Interviewer: What surface does this nanobody cover on its target, an IS200/IS605 family transposase from unclassified Nonlabens?

Designer: It covers hydrophobic strand residues and the neighbouring helices, with acidic side chains in one area and basic ones in another. All structures and outcomes here come from a computational model, and real binding may differ.

Interviewer: The target sequence is: MSRNNIHAYFHIVFGTKNRELLLSVHLQPELYTMIWYKCEEIGCDPIMINGMEDHVHILLHANPQLDISKMLKDIKGSSSRWLNENHKFLDSFSWQRGYGLFTVSPKDVKMIARYIQNQKEHHKAGSVNVDFEI

The starting nanobody is: EVQLLESGGGLVQPGGSLRLSCAASGFTFSRGFMSWVRQAPGKGPEWVSAINSGGDDTDYADSVKGRFTISRDNSKNTLYLQMNSLRAEDTAVYYCAKGWGVYFPPKAYRGQGTLVTVSS

The two are predicted to dock like this:
Amino acid sequence: MSRNNIHAYFHIVFGTKNRELLLSVHLQPELYTMIWYKCEEIGCDPIMINGMEDHVHILLHANPQLDISKMLKDIKGSSSRWLNENHKFLDSFSWQRGYGLFTVSPKDVKMIARYIQNQKEHHKAGSVNVDFEI
Amino acid sequence: EVQLLESGGGLVQPGGSLRLSCAASGFTFSRGFMSWVRQAPGKGPEWVSAINSGGDDTDYADSVKGRFTISRDNSKNTLYLQMNSLRAEDTAVYYCAKGWGVYFPPKAYRGQGTLVTVSS
């Protein structure tokens, strides 16, 4: 048989417990960097990560042998631990249980990447697409 | 280890052209999205352009659309940016990056940059 040609793209969203505004603008680049490395560690290729003070969006070219639930557990668990270890909150940090995960067709990847890239502008202008939010 | 090396920058007059190159190693270049990001003196990073793994789908910031062309040669592990009709506001350090956007590829996934100066 010829080699497999598998391209799976996911748009992933998860938020802080009770939508608390805990992810300060200065913290966000460090958090997104940590999540980026975690995605690569589990065999995925991140395309775009952005978010707001209360949630994160990830656009991901996924490892086709991926256990989706384990992937999200690893990403959320390691990032929660990383956040708590930095003590930026004084209280224990938690993500809200659950997540949004949406498949993305190859032709839509650039639209989703631009939506995620412009996250601050979309929330500010009220132009969010509720189908991509939690 | 991801390594990206930009080249092709320099001093150019307004209306001129430059072609930037980015030599990539340490990852499977043909699998991933690539982008160009620039940072003008005293300003934050600005996304310029992105290209998909096959090179057939591209996107541009409005400020460069129609003047800049992103391309890639997967057989040479090289990303390109053809910059035409250059303006003073294009003066910046230009970085190639693994992934789509300026803010969140880690610094290890951008090169050291190549300076483009557009001046009379």

Numbering runs sequentially along each chain, without an antibody scheme. Each step mutates the incumbent, the best nanobody so far. What does R31S do, given that this CDR1 arginine forms a salt bridge with target D45?

Designer: It gives a far poorer predicted binder, with no reliable placement on the target. Serine is short and neutral, so losing the charge pair is the likely cause.

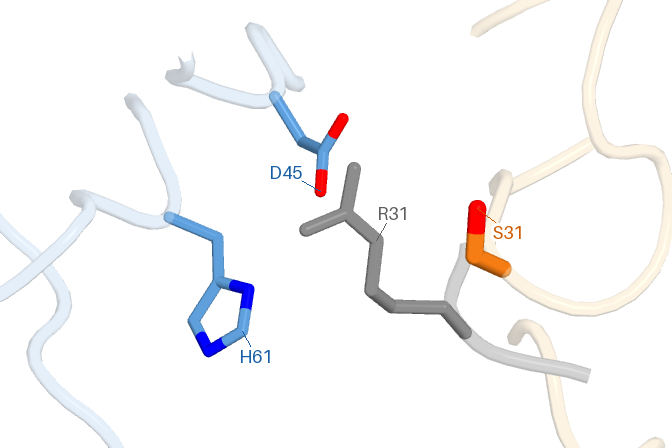
R31S near target D45 and H61, with the old side chain gray, the new one orange and target residues blue. Only one of the repeated predictions is pictured each time, with dashes for its possible hydrogen bonds; a bond that most other predictions lack is treated as absent in the text.

Interviewer: In CDR3, W100 shares a backbone hydrogen bond with target I47 and lies against I47, M48, K110, A113 and R114. How does W100L fare?

Designer: It is predicted to bind far more weakly, and the model finds no convincing complex. Leucine probably cannot span strand and helix as the broad indole ring does.

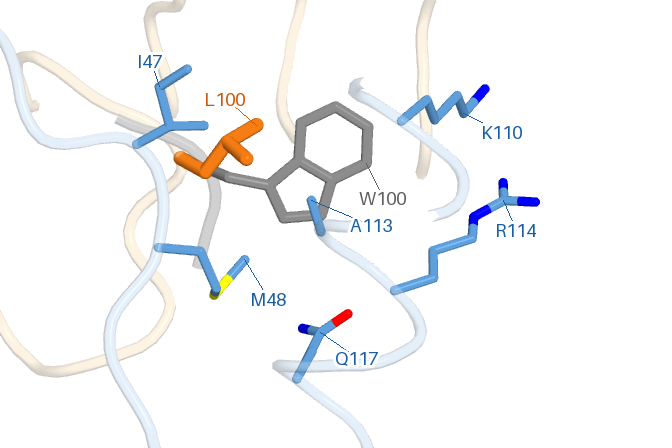
W100L with target I47, M48, K110, A113, R114 and Q117.

Interviewer: D59 in CDR2 touches target K110 and forms a salt bridge with R114. What about D59Y?

Designer: That is far inferior by the score, and its position is uncertain. A bulky, neutral ring presumably suits these basic residues less than a small carboxylate.

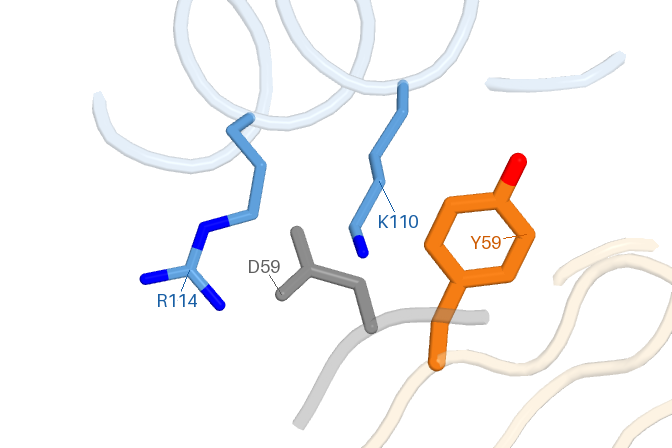
D59Y beside target K110 and R114.

Interviewer: Nearby, binder D57 rests against target K110 and pairs with its charge. What follows from D57N?

Designer: Predicted binding is much weaker, with no dependable pose. Asparagine keeps nearly the same shape, which suggests that the negative charge is what matters.

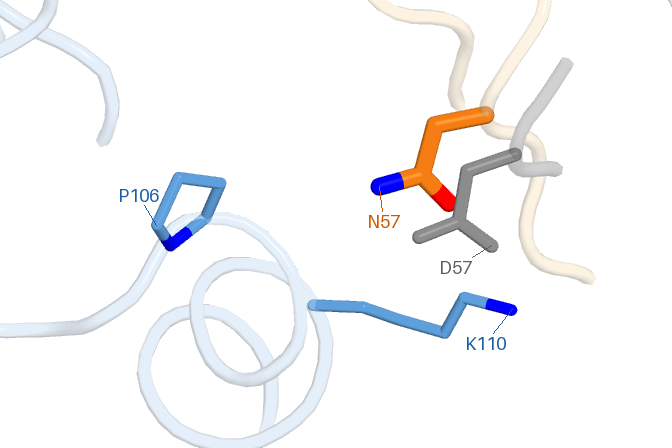
D57N with the target's P106 and K110.

Interviewer: And D57W, which replaces that same partner of target K110 with a large ring?

Designer: It is a far poorer predicted binder that the model cannot place with confidence. Tryptophan can lie along a lysine chain, but apparently that is no substitute for the salt bridge.

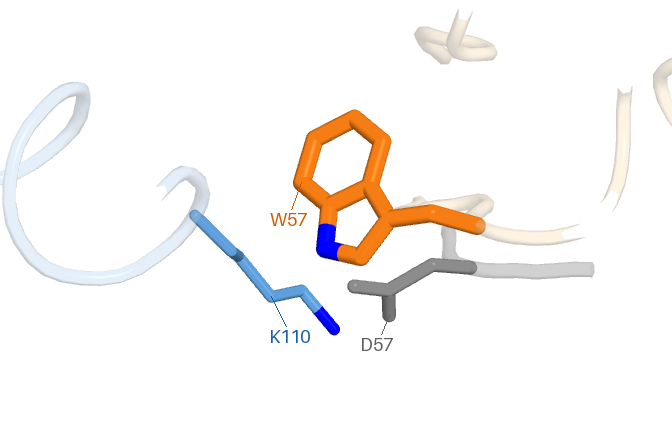
D57W beside target K110.

Interviewer: F104 in CDR3 leans on target P29. What happens with F104N?

Designer: The variant is predicted to bind more tightly and becomes the incumbent. N104 contacts target Y32 and I49 and hydrogen-bonds to the I49 backbone, while binder W100 gains a hydrogen bond to target Q117. The small amide may help by satisfying a polar backbone group on the strand, which a phenyl ring cannot do.

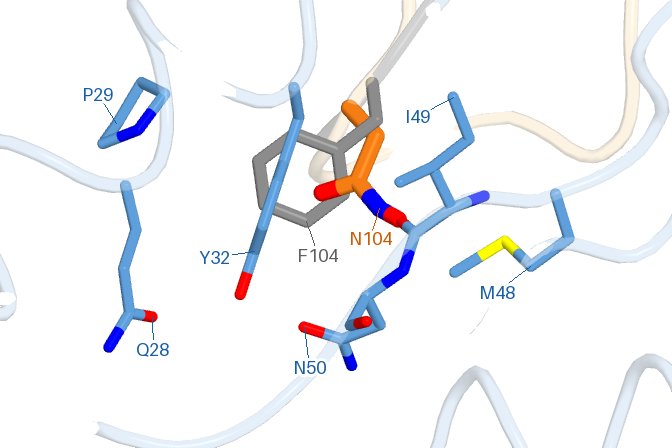
F104N among target residues including P29, Y32 and I49.

Interviewer: With N104 carried forward, binder D59 touches target K110 and R114, still forming a salt bridge with the arginine. How does D59Q compare?

Designer: By the score it is far inferior, and no clear binding mode emerges. Glutamine is polar but uncharged, so both replacements here point to a need for the acid.

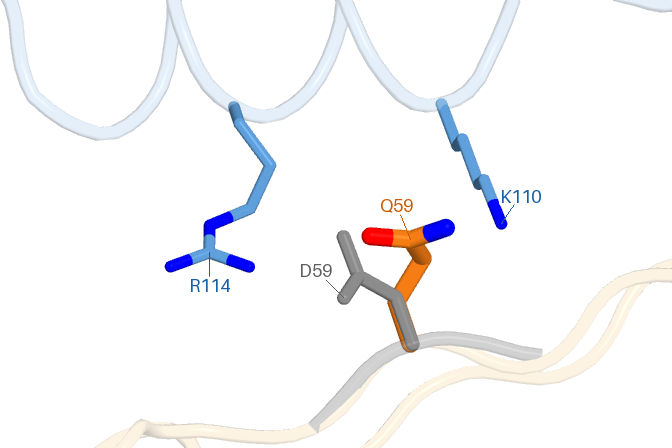
D59Q laid onto the earlier design's pose, with target K110 and R114.

Interviewer: Between those aspartates, binder T58 hydrogen-bonds through its backbone to target K110. What does T58H change?

Designer: It is about level by the score, so the incumbent stays. H58 only grazes K110, which suggests that the hydrogen bond contributes little.

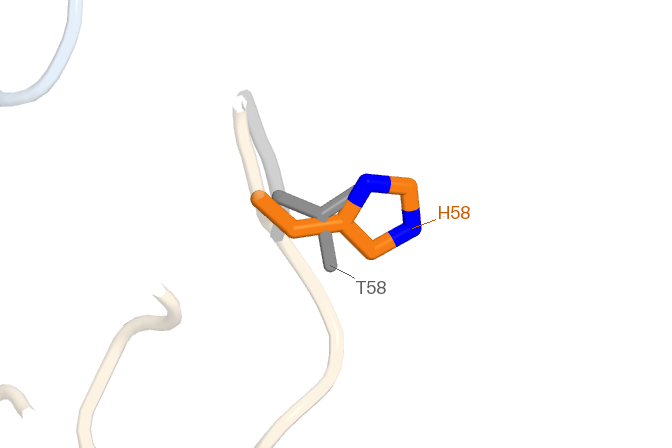
T58H, with no target residue close enough to draw.

Interviewer: G99 in CDR3 makes only glancing contact with target W36 and I47. What comes of G99V?

Designer: A much poorer predicted binder, without a trustworthy pose. The branched side chain may crowd the interface or distort the loop beside binder W100.

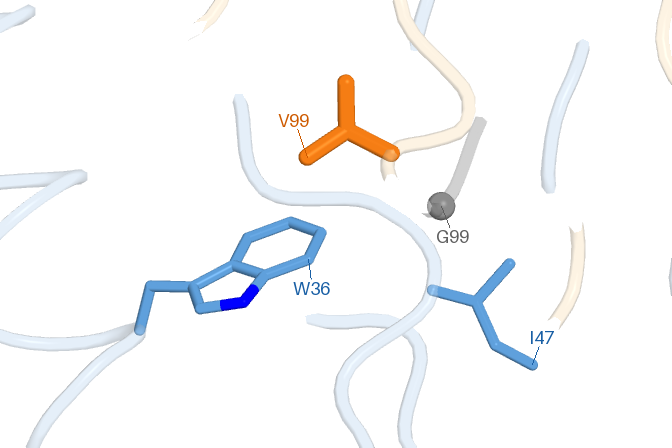
G99V laid onto the earlier design's pose, with target W36 and I47.

Interviewer: Binder W100 now has the hydrogen bond to target Q117 alongside its strand and helix contacts. How does W100L behave in this background?

Designer: Again it is predicted to bind far more weakly, and its placement is unresolved. N104 apparently cannot make up for the missing ring.

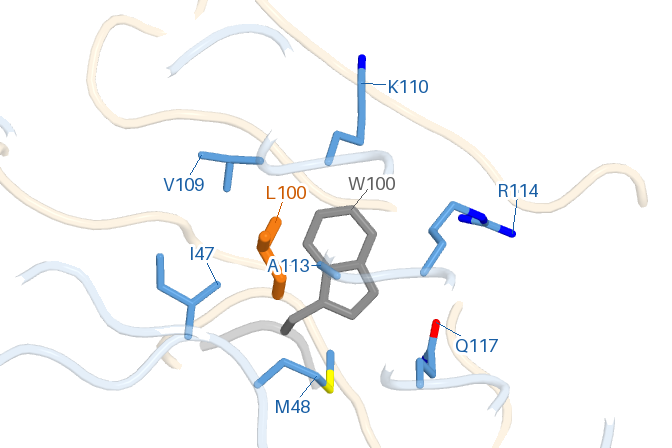
W100L among target I47, M48, V109, K110, A113, R114 and Q117.

Interviewer: The binder's P106, in CDR3, sits against T33, W36 and Y37 on a target helix. What about P106N?

Designer: It is far inferior by the score. The nanobody adopts a different pose, in which N106 has no consistent target contact. Proline probably supplies both a nonpolar surface and a constraint on the loop's shape.

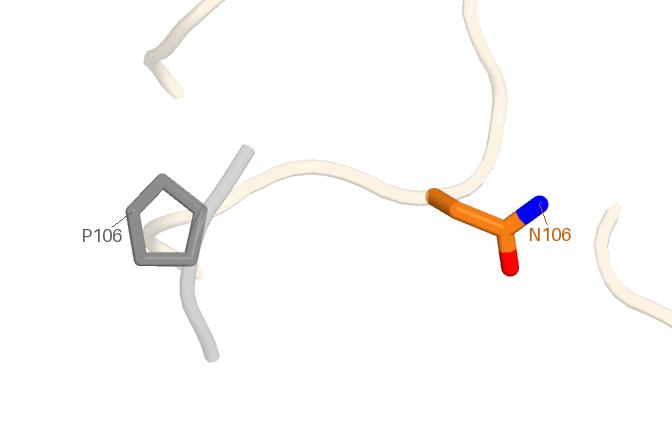
P106N with the old binder laid onto the new pose and no target residue near enough to draw.

Interviewer: And P106L, at that same contact with the helix?

Designer: That is a poorer predicted binder, though the drop is smaller. L106 touches target T33 and Y37 but not W36, and binder N104 loses its packing and hydrogen bond with target I49. Leucine seems to preserve some hydrophobic contact without holding the loop as proline does.

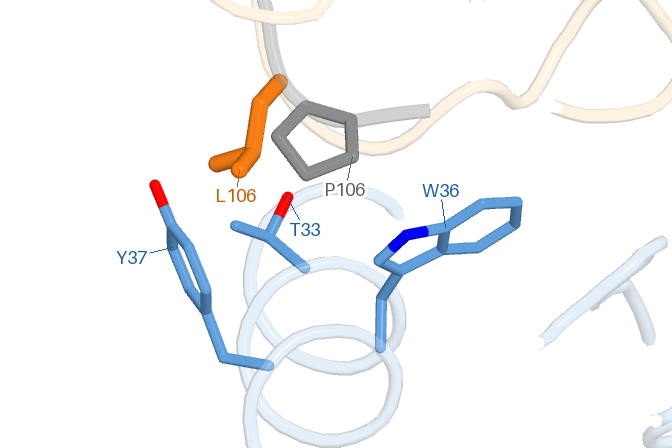
P106L with target T33, W36 and Y37.

Interviewer: What does W100V do, where the binder's tryptophan reaches from target I47 and M48 across to the helix bearing R114?

Designer: Binding is predicted to be far weaker, and the model settles on no credible arrangement. Valine favours strand geometry but, like leucine, probably covers too little surface.

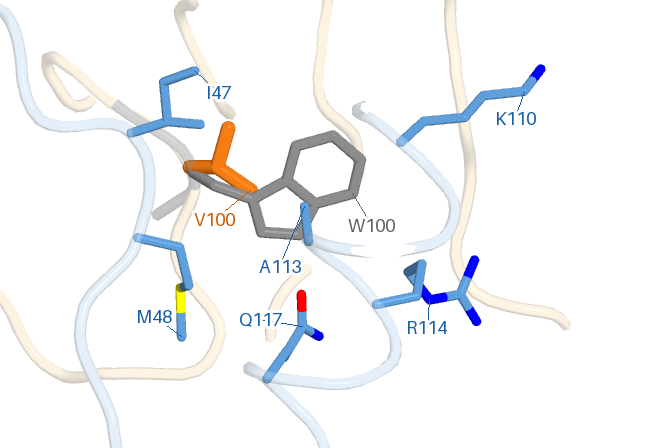
W100V laid onto the earlier design's pose, with target I47, M48, K110, A113, R114 and Q117.

Interviewer: T58G removes the side chain where the binder's backbone bonds to target K110. What is the result?

Designer: It is a comparable predicted binder, and T58 stays. G58 scarcely meets K110, while binder R31 gains packing against target D45. With both histidine and glycine tolerated, this side chain appears to matter little.

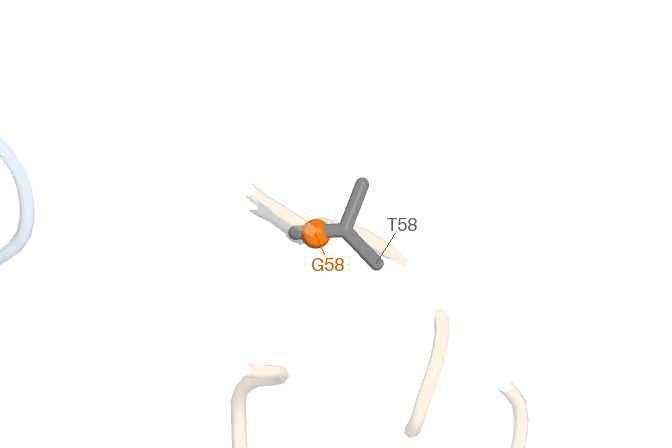
T58G, with no target residue within drawing distance.

Interviewer: G99A adds just a methyl group where the binder's glycine brushes target W36 and I47. How does it do?

Designer: It is far inferior by the score, with no reliable docking. Those faint contacts alone do not explain it. Taken with valine, it suggests either very little room or a backbone conformation that needs glycine.

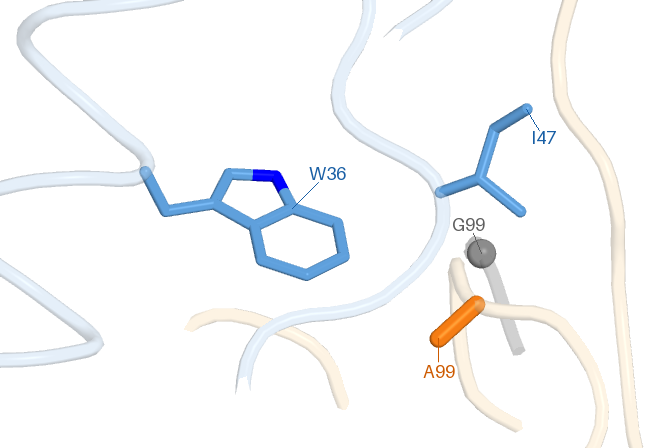
G99A near target W36 and I47.

Interviewer: Y109 in CDR3 lies against target W36, Y37 and E40 and hydrogen-bonds to E40. What happens with Y109L?

Designer: It is superior by the score and becomes the incumbent. L109 keeps the contacts with W36 and Y37 but gives up E40. Binder R31 gains packing on target D45 and a hydrogen bond to the backbone of target G43. Meanwhile, binder W100 loses its hydrogen bond to target Q117, and binder P106 loses contact with target W36 and Y37. The smaller leucine may let the nanobody settle differently, though these mixed changes give no single explanation.

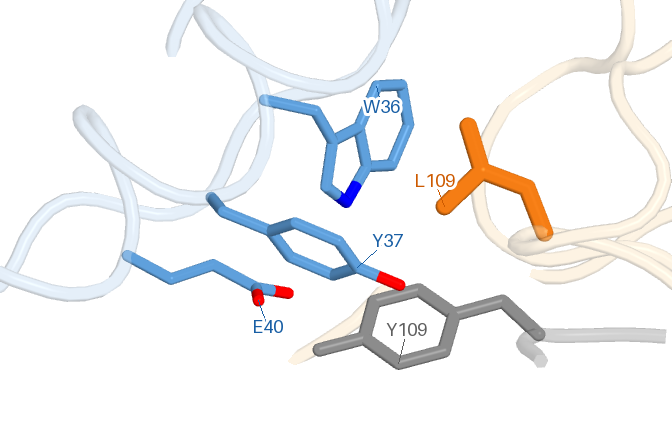
Y109L with target W36, Y37 and E40.

Interviewer: Which design ranks highest overall?

Designer: F104N/Y109L, a far better predicted binder than the start, with a moderately confident interface. Its sequence is: EVQLLESGGGLVQPGGSLRLSCAASGFTFSRGFMSWVRQAPGKGPEWVSAINSGGDDTDYADSVKGRFTISRDNSKNTLYLQMNSLRAEDTAVYYCAKGWGVYNPPKALRGQGTLVTVSS

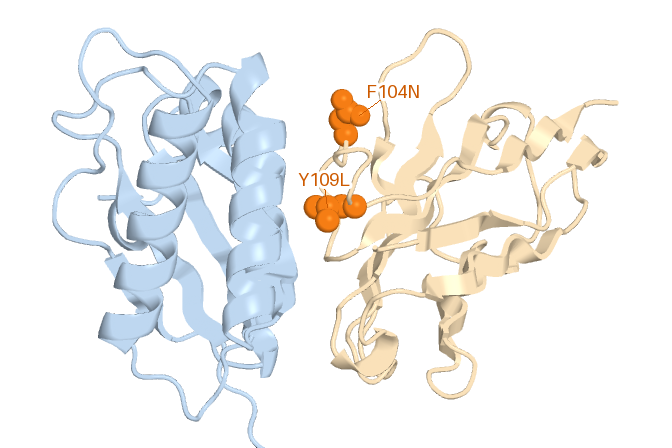
The final complex, with the target pale blue, the binder pale orange and the F104N/Y109L side chains as orange spheres.

Interviewer: What does this target want from a binder?

Designer: The predictions favour tryptophan at binder position 100, spanning the target's strand and helix, with glycine before it. They also favour matched charges: binder R31 against target D45, and binder D57 and D59 against target K110 and R114. The binder's K98 pairs with target E40, and its F33 and W47 add packing, but no step tests those three.

In the rest of CDR3, they prefer leucine to tyrosine at 109, facing target W36 and Y37, along with asparagine at 104 and proline at 106. Those last two are not among the final design's main contacts, so they may act partly through loop shape. Position 58 tolerates both replacements tried. By these predictions, the changes to avoid are neutralising positions 31, 57 or 59, shrinking W100, adding a side chain at G99 and replacing the binder's P106.